The target is 8-oxo-dGTP diphosphatase from Octadecabacter.

Target sequence: MGTGFHGAKAAVFIGTQLLIYQRDRGVVWPGYWDFPGGGREMGETPRACLRREVFEEFGLDVPDAAITWGRAIPSMIKPTETAWFFIVHLLHGIERSVRFGDEGQCWALMDVRDVMNLPNLVPALRARLRLWLQDAGAETI

Starting minibinder: MRETKEEFLAEARSAIKEKRSSGLFRDENGNPAASPETARLYAEEAIEAYEAFYDANLADDDDDDRRRRLDDDD

Computed backbone of the complex, before any changes:
Amino acid sequence: MGTGFHGAKAAVFIGTQLLIYQRDRGVVWPGYWDFPGGGREMGETPRACLRREVFEEFGLDVPDAAITWGRAIPSMIKPTETAWFFIVHLLHGIERSVRFGDEGQCWALMDVRDVMNLPNLVPALRARLRLWLQDAGAETI
Amino acid sequence: MRETKEEFLAEARSAIKEKRSSGLFRDENGNPAASPETARLYAEEAIEAYEAFYDANLADDDDDDRRRRLDDDD
């Protein structure tokens, strides 16, 4: 099962706010706000993929226990392939440890309601947040 | 030749329908984990996202390698 996925992304909460970043100008969705995550590397489980990407891009260590919800969903790029979407909860204050990598222009913390209303949020992410909010989100927000 | 927009969206709808029929969105244990209504709402919004993705990345049929090098880390 772990060999059948394209990549992983997460809504990463630091306290009550989501960690988001602005995409570079030379890529698809230039300047759009995106969630931490990325493409699978050889041999990774979905959780390992997510943890590696968050560490590489933000310098944050995501404990397994911080990953509280995950779903296999259709990949946006290849609908017949699988992507993973996770919800991560990190303690308020951990943002002081962020070391932002070279991918992206900047990062920010934003309430989920404001993220849902961003005109320049990567389009698939709104659908993913809605999936979580309708499935289990009332229990954690 | 490259897929047309209509062909790409039809394929996306078919793939989403297949995943809905096969026990839809799975949790980490492989169990189906979305209600039919939640899956329907997701599918509607996802199709809009696939359309936006096509328009931004696939409408140009002259550069297959360029499209593959664009961001695909979902």

All structures and binding effects described here come from computation, not measurement.

## Design 1

The binder changes E to Q at position 28 and D to Y at position 71, where it forms salt bridges with target R47 and R23, respectively. The predicted complex appears about as stable as the starting one, which remains the reference. Q28 only grazes the target, while Y71 rests against target R23, V28 and I77. This packing may offset the lost charge pairs.

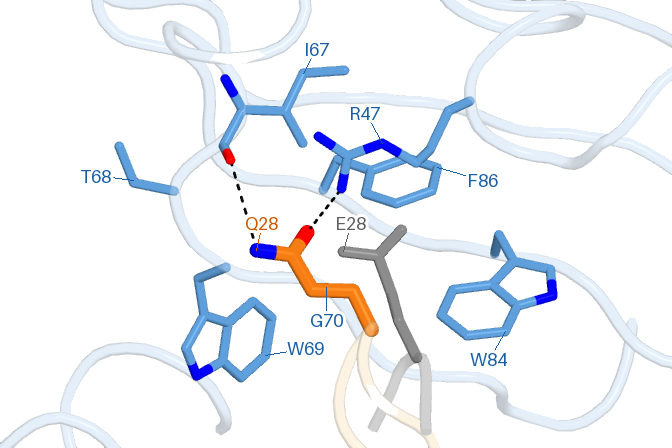
E to Q at position 28 near target R47, W84 and F86, with the old side chain gray, the new orange and target residues blue. Here and below, any dashes link polar atoms that lie close in one sampled model; the text follows the consensus of the predictions, so the two can differ.

## Design 2

The mutation is K to M at position 19, where the first helix touches target P74. Predicted binding goes up, making this the reference. M19 reaches target A72, I73 and P74, a nonpolar patch that probably suits an uncharged chain better than lysine.

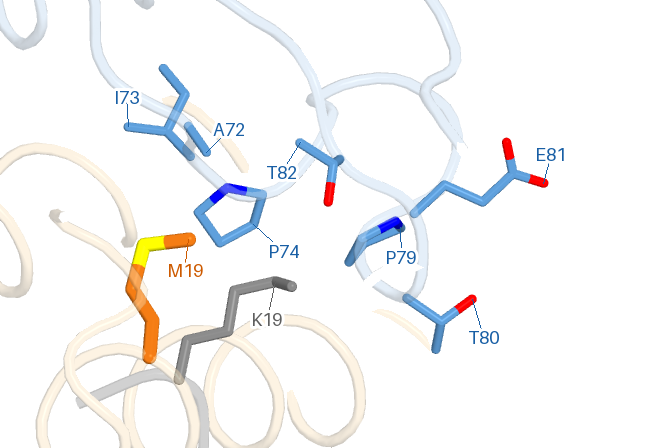
K to M at position 19, with target A72, I73 and P74.

## Design 3

L to K at position 70 replaces a binder loop residue lying against target V28 and I77. This binder is predicted to engage less tightly than the reference. K70 finds no lasting contact, so hydrophobic packing seems to be lost with nothing in return.

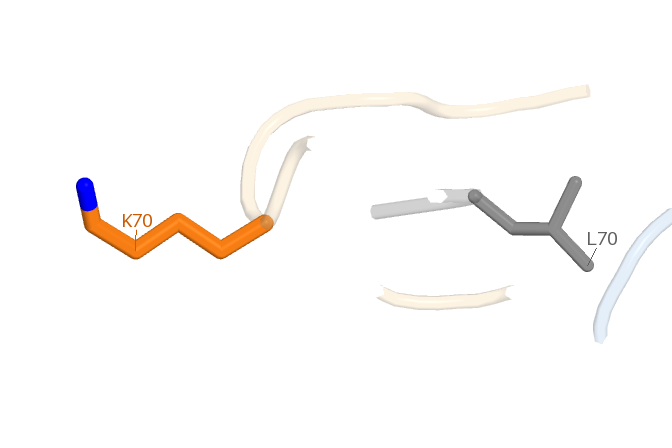
L to K at position 70, with the old binder overlaid on the new pose and no target residue close enough to draw.

## Design 4

The second helix takes Y to F at position 42 and N to H at position 57. Y42 touches target A127, R128 and L131, and N57 touches target V28. The modelled complex appears more stable, and both mutations enter the reference. F42 adds target I73 and P74, perhaps settling better among nonpolar groups without a hydroxyl. H57 adds packing and a backbone hydrogen bond with target W29. Either could explain the gain.

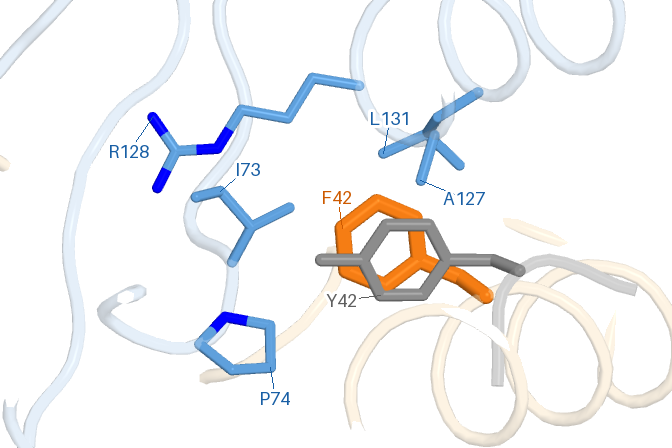
Y to F at position 42, among target I73, P74, A127, R128 and L131.

## Design 5

This design combines T to F at position 38 with D to Q at position 71. T38 skims target L131, Q134 and D135, while D71 now pairs with target K78. Predicted binding falls sharply, and no reliable bound arrangement emerges. The phenylalanine may crowd the target helix, but its effect cannot be separated from the lost charge.

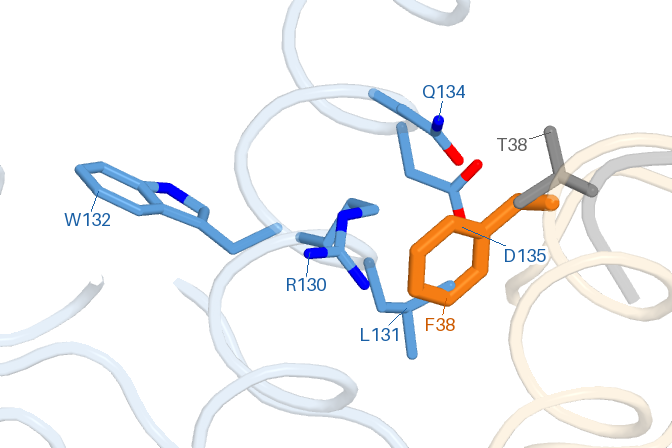
T to F at position 38, overlaid on the reference pose near target L131, Q134 and D135.

## Design 6

The mutations are R to L at position 26, whose backbone hydrogen bonds to that of target A72, and F to Y at position 42, which sits between target P74 and L131. Modelled engagement is looser than the reference's. L26 loses the backbone bond, and Y42 loses target I73 and P74. This fits a preference for phenylalanine, though neither mutation is isolated.

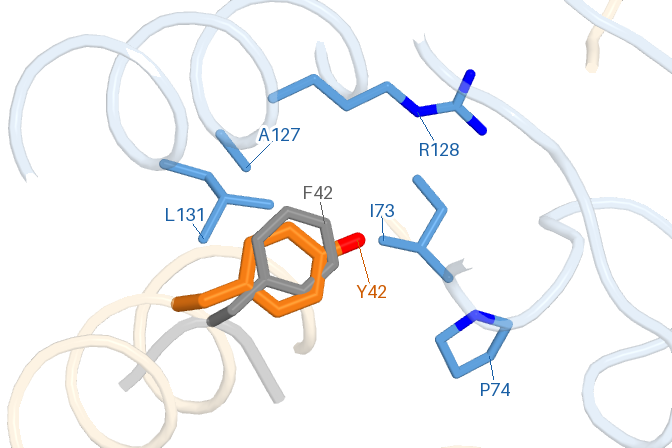
F to Y at position 42, with target I73, P74, A127, R128 and L131.

## Design 7

E to K at position 45 alters a binder residue that lies against target A127 and forms a salt bridge with target R130. The predicted complex appears far less stable, and the binder cannot be placed reliably. Reversing the charge probably turns attraction to the arginine into repulsion.

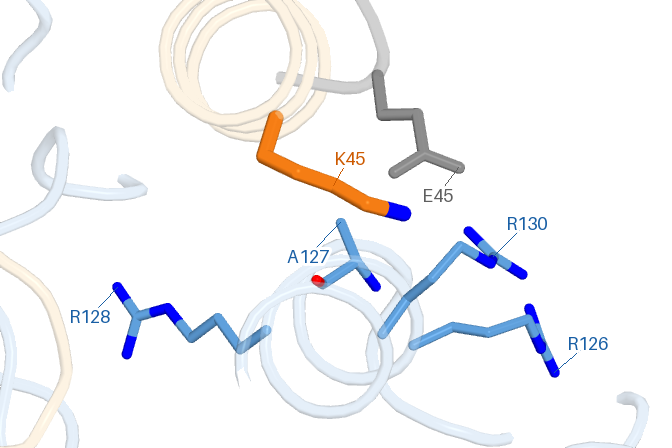
E to K at position 45, overlaid on the reference pose beside target A127 and R130.

## Design 8

The mutation is F to M at position 53, where the binder's ring meets target V28, W29 and I77. Binding is expected to go down. M53 keeps target I77 and adds M76 but leaves V28 and W29, suggesting that a flexible chain covers this patch less well than a flat ring.

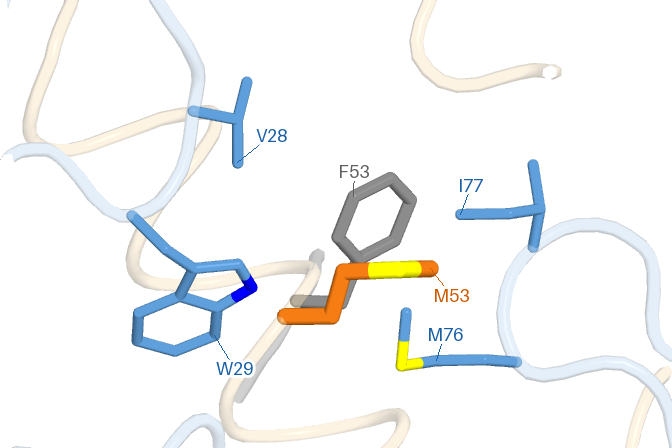
F to M at position 53, with target V28, W29, M76 and I77.

## Design 9

This design makes M to H at position 19 and G to N at position 30. M19 now rests on target T80 and E81, and G30 has no persistent partner. The binder is predicted to hold less tightly than the reference. H19 only brushes the target, perhaps lacking methionine's flexibility. N30 gains no contact but could disturb the binder's loop.

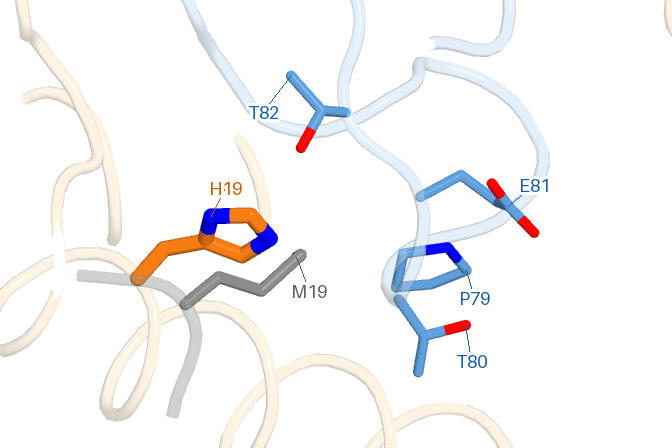
M to H at position 19, near target P79, T80, E81 and T82.

## Design 10

M to R at position 19 accompanies E to L at position 28. M19 touches target T80 and E81, while E28 pairs with target R47 and lies against W84 and F86. The modelled complex appears far less stable. R19 hydrogen bonds to target P79 through T82, and L28 retains some packing without the salt bridge. New hydrogen bonds may not repay the cost of burying a charge, and design 1 suggests the lost bridge is not the whole explanation.

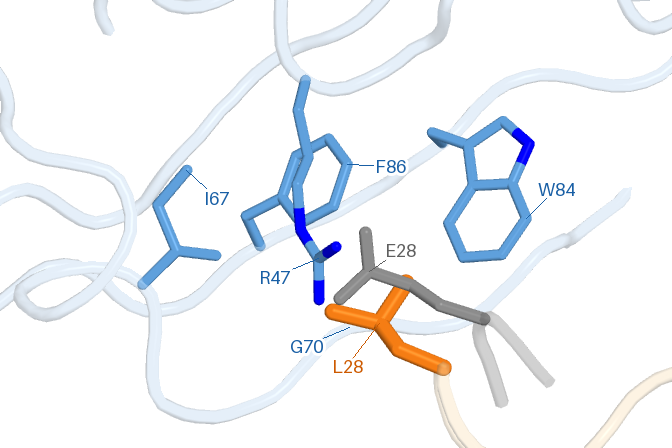
E to L at position 28, with target R47, G70, W84 and F86.

## Design 11

F to M at position 8 changes a binder residue resting on target P79. Predicted binding drops steeply. M8 makes no lasting contact, and binder Y50 loses its hydrogen bond to the backbone of target S75. The ring may help position neighboring binder residues as well as cover the proline.

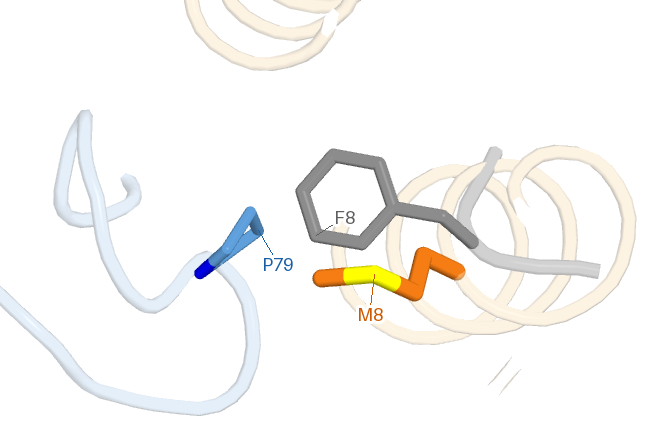
F to M at position 8, with target P79.

## Design 12

The binder takes A to I at position 15, against target T80, and A to R at position 49, against target P123 and A124. It is predicted to engage far less tightly, with no dependable bound arrangement. Both alanines sit close to the target, so either larger side chain could obstruct the fit.

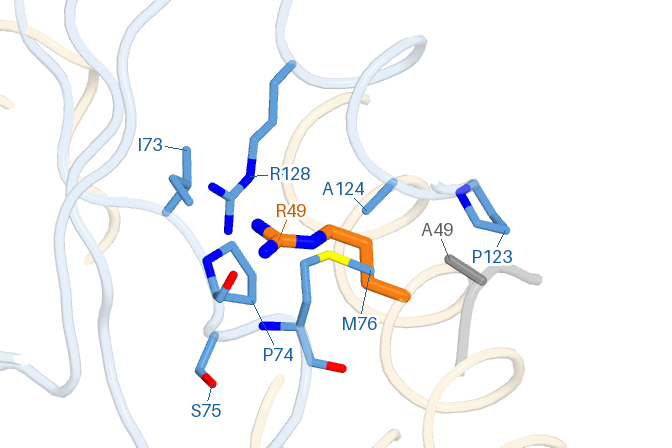
A to R at position 49, overlaid on the reference pose near target M76, P123, A124 and R128.

## Design 13

The mutations are R to M at position 26, backbone-bonded to target A72, and D to H at position 71, paired with target K78. The computed complex appears much less stable. M26 keeps the backbone bond, while H71 loses the salt bridge and merely grazes target I77. Since design 1 tolerates losing D71, these contacts do not readily explain so large a drop.

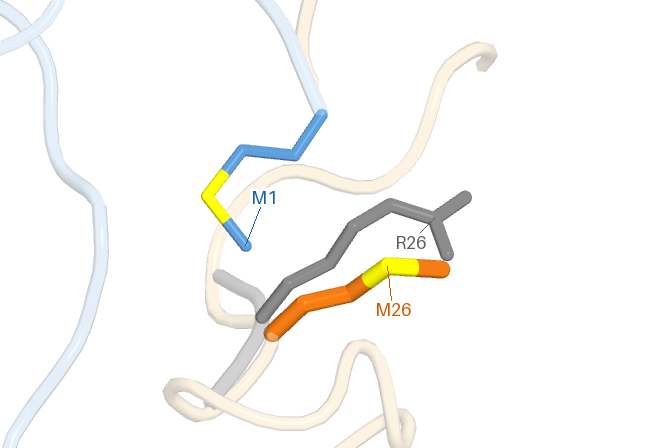
R to M at position 26, with target M1.

## Design 14

A to Q at position 46 lengthens a binder residue with no regular target contact. Predicted binding rises, and this becomes the reference. Q46 reaches target P74, probably filling space that alanine leaves empty.

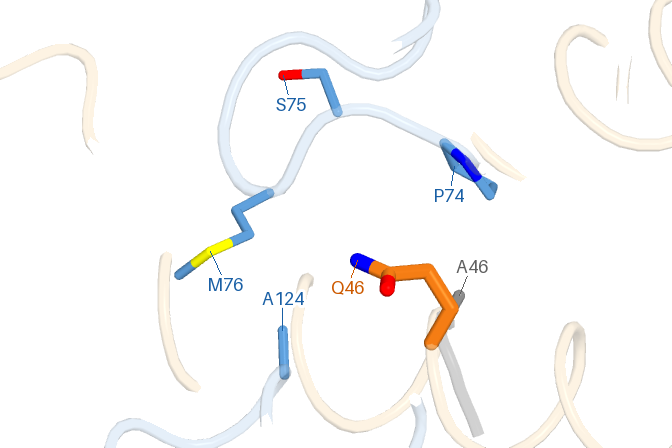
A to Q at position 46, near target P74, S75, M76 and A124.

## Design 15

The mutation is Y to D at position 50. The tyrosine hydrogen bonds to the backbone of target S75 and lies along S75, M76, I77 and P79. Modelled engagement is far weaker than the reference's. D50 scarcely reaches target P79, and binder F53 loses target I77. A short acid probably can neither cover this loop nor bond to its backbone carbonyls.

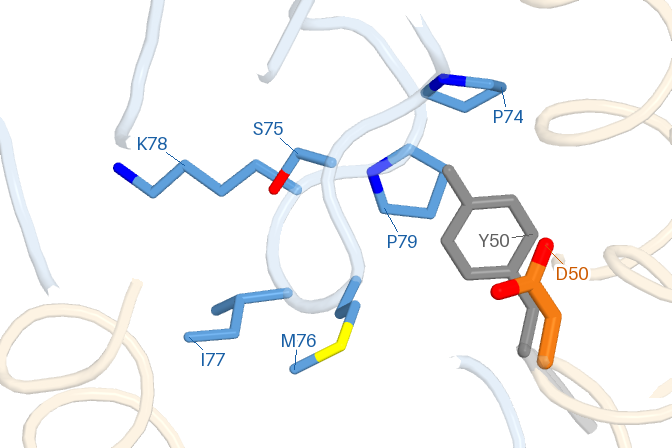
Y to D at position 50, beside the target loop from P74 to P79.

## Design 16

This design pairs A to K at position 33, which touches target R71, with D to R at position 71, which now only skims target R23, V27 and I77. Predicted stability is about the same, so the reference stands. K33 still touches target R71, and the binder's new arginine finds no partner. Both positions seem tolerant here.

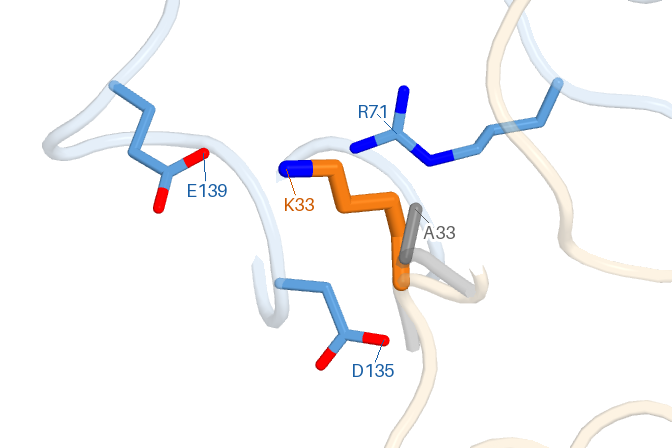
A to K at position 33, with target R71, D135 and E139.

## Design 17

The mutations are Y to R at position 50, along the target's S75 to P79 loop, and L to K at position 70, against target V28. Predicted binding goes up, and both enter the reference. R50 packs against target M76 and hydrogen bonds to its backbone, as does binder Q46 to that of target P74. K70 touches target V27 and forms a salt bridge with E103. Lysine alone is unfavorable in design 3, so its value may depend on its surroundings, or R50 may outweigh its cost.

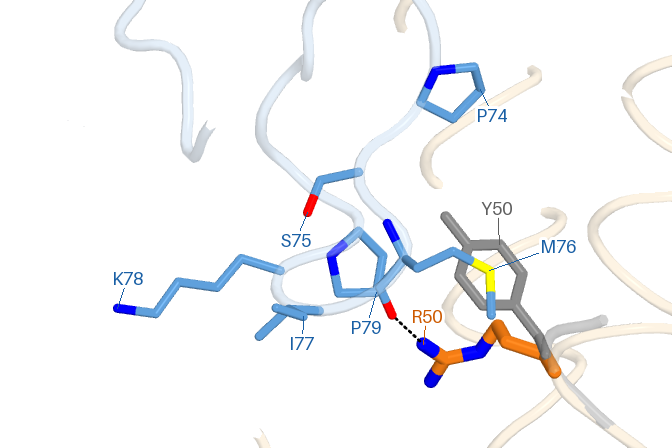
Y to R at position 50, with target P74, S75, M76 and P79.

## Design 18

E to W at position 45 comes with Q to I at position 46. E45 pairs with target R130, while Q46 contacts target P74 and M76. This binder is predicted to engage far less tightly than the reference. W45 still touches target A127 and R130 but cannot form the salt bridge. I46 moves to target A127 and loses the backbone bond to P74. Nonpolar bulk seems a poor substitute for these polar interactions.

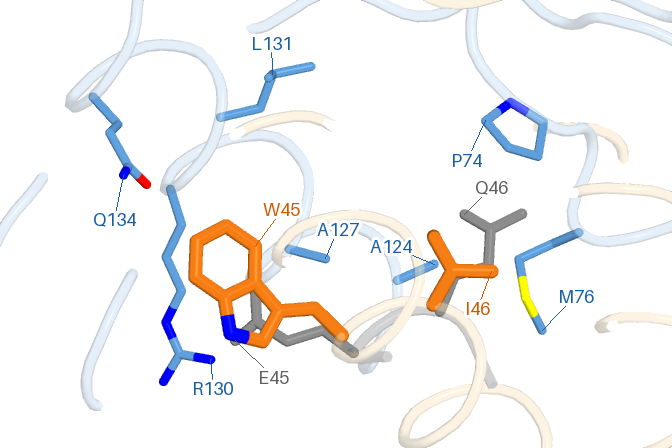
E to W at position 45 and Q to I at position 46, with target P74, M76, A127 and R130.

## What the target favors

Design 17 is the best overall, with a confidently modelled interface and far stronger predicted binding than the start. It carries M19, F42, Q46, R50, H57 and K70.

Its sequence: MRETKEEFLAEARSAIKEMRSSGLFRDENGNPAASPETARLFAEEQIEAREAFYDAHLADDDDDDRRRRKDDDD

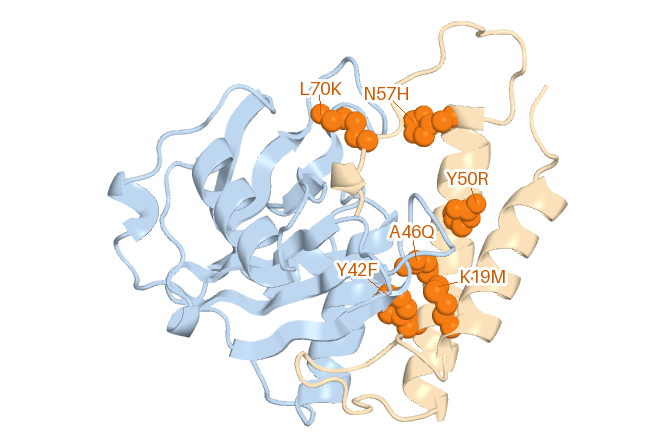
The final complex, with the target pale blue, the binder pale orange and side chains that differ from the start as orange spheres.

The predictions favor a binder whose second helix meets the target's P74 to I77 loop, its P123 to L131 helix and W29. Along that binder helix, they favor phenylalanine at 42 for the nonpolar patch, an acid at 45 facing target R130, and glutamine at 46. Position 50 suits a long hydrogen bond donor, tyrosine or arginine, and 53 suits an aromatic ring. H57 fits beside target W29, although it is never tested alone.

Elsewhere, the predictions favor the binder's F8, even though its contact with target P79 is absent from the final complex, and a flexible, uncharged M19. The binder's backbone bonds to target A72 and salt bridges from E28 to target R47 and D74 to target R128 persist, though their individual worth is not isolated. K70 is supported only in the background that includes R50.

The clearest things to avoid, by these predictions, are lysine at binder position 45, aspartate at 50 and methionine in place of the rings at 8 and 53. Added bulk at 15, 38 or 49 and replacement of R26 also look risky, but that evidence comes only from paired mutations.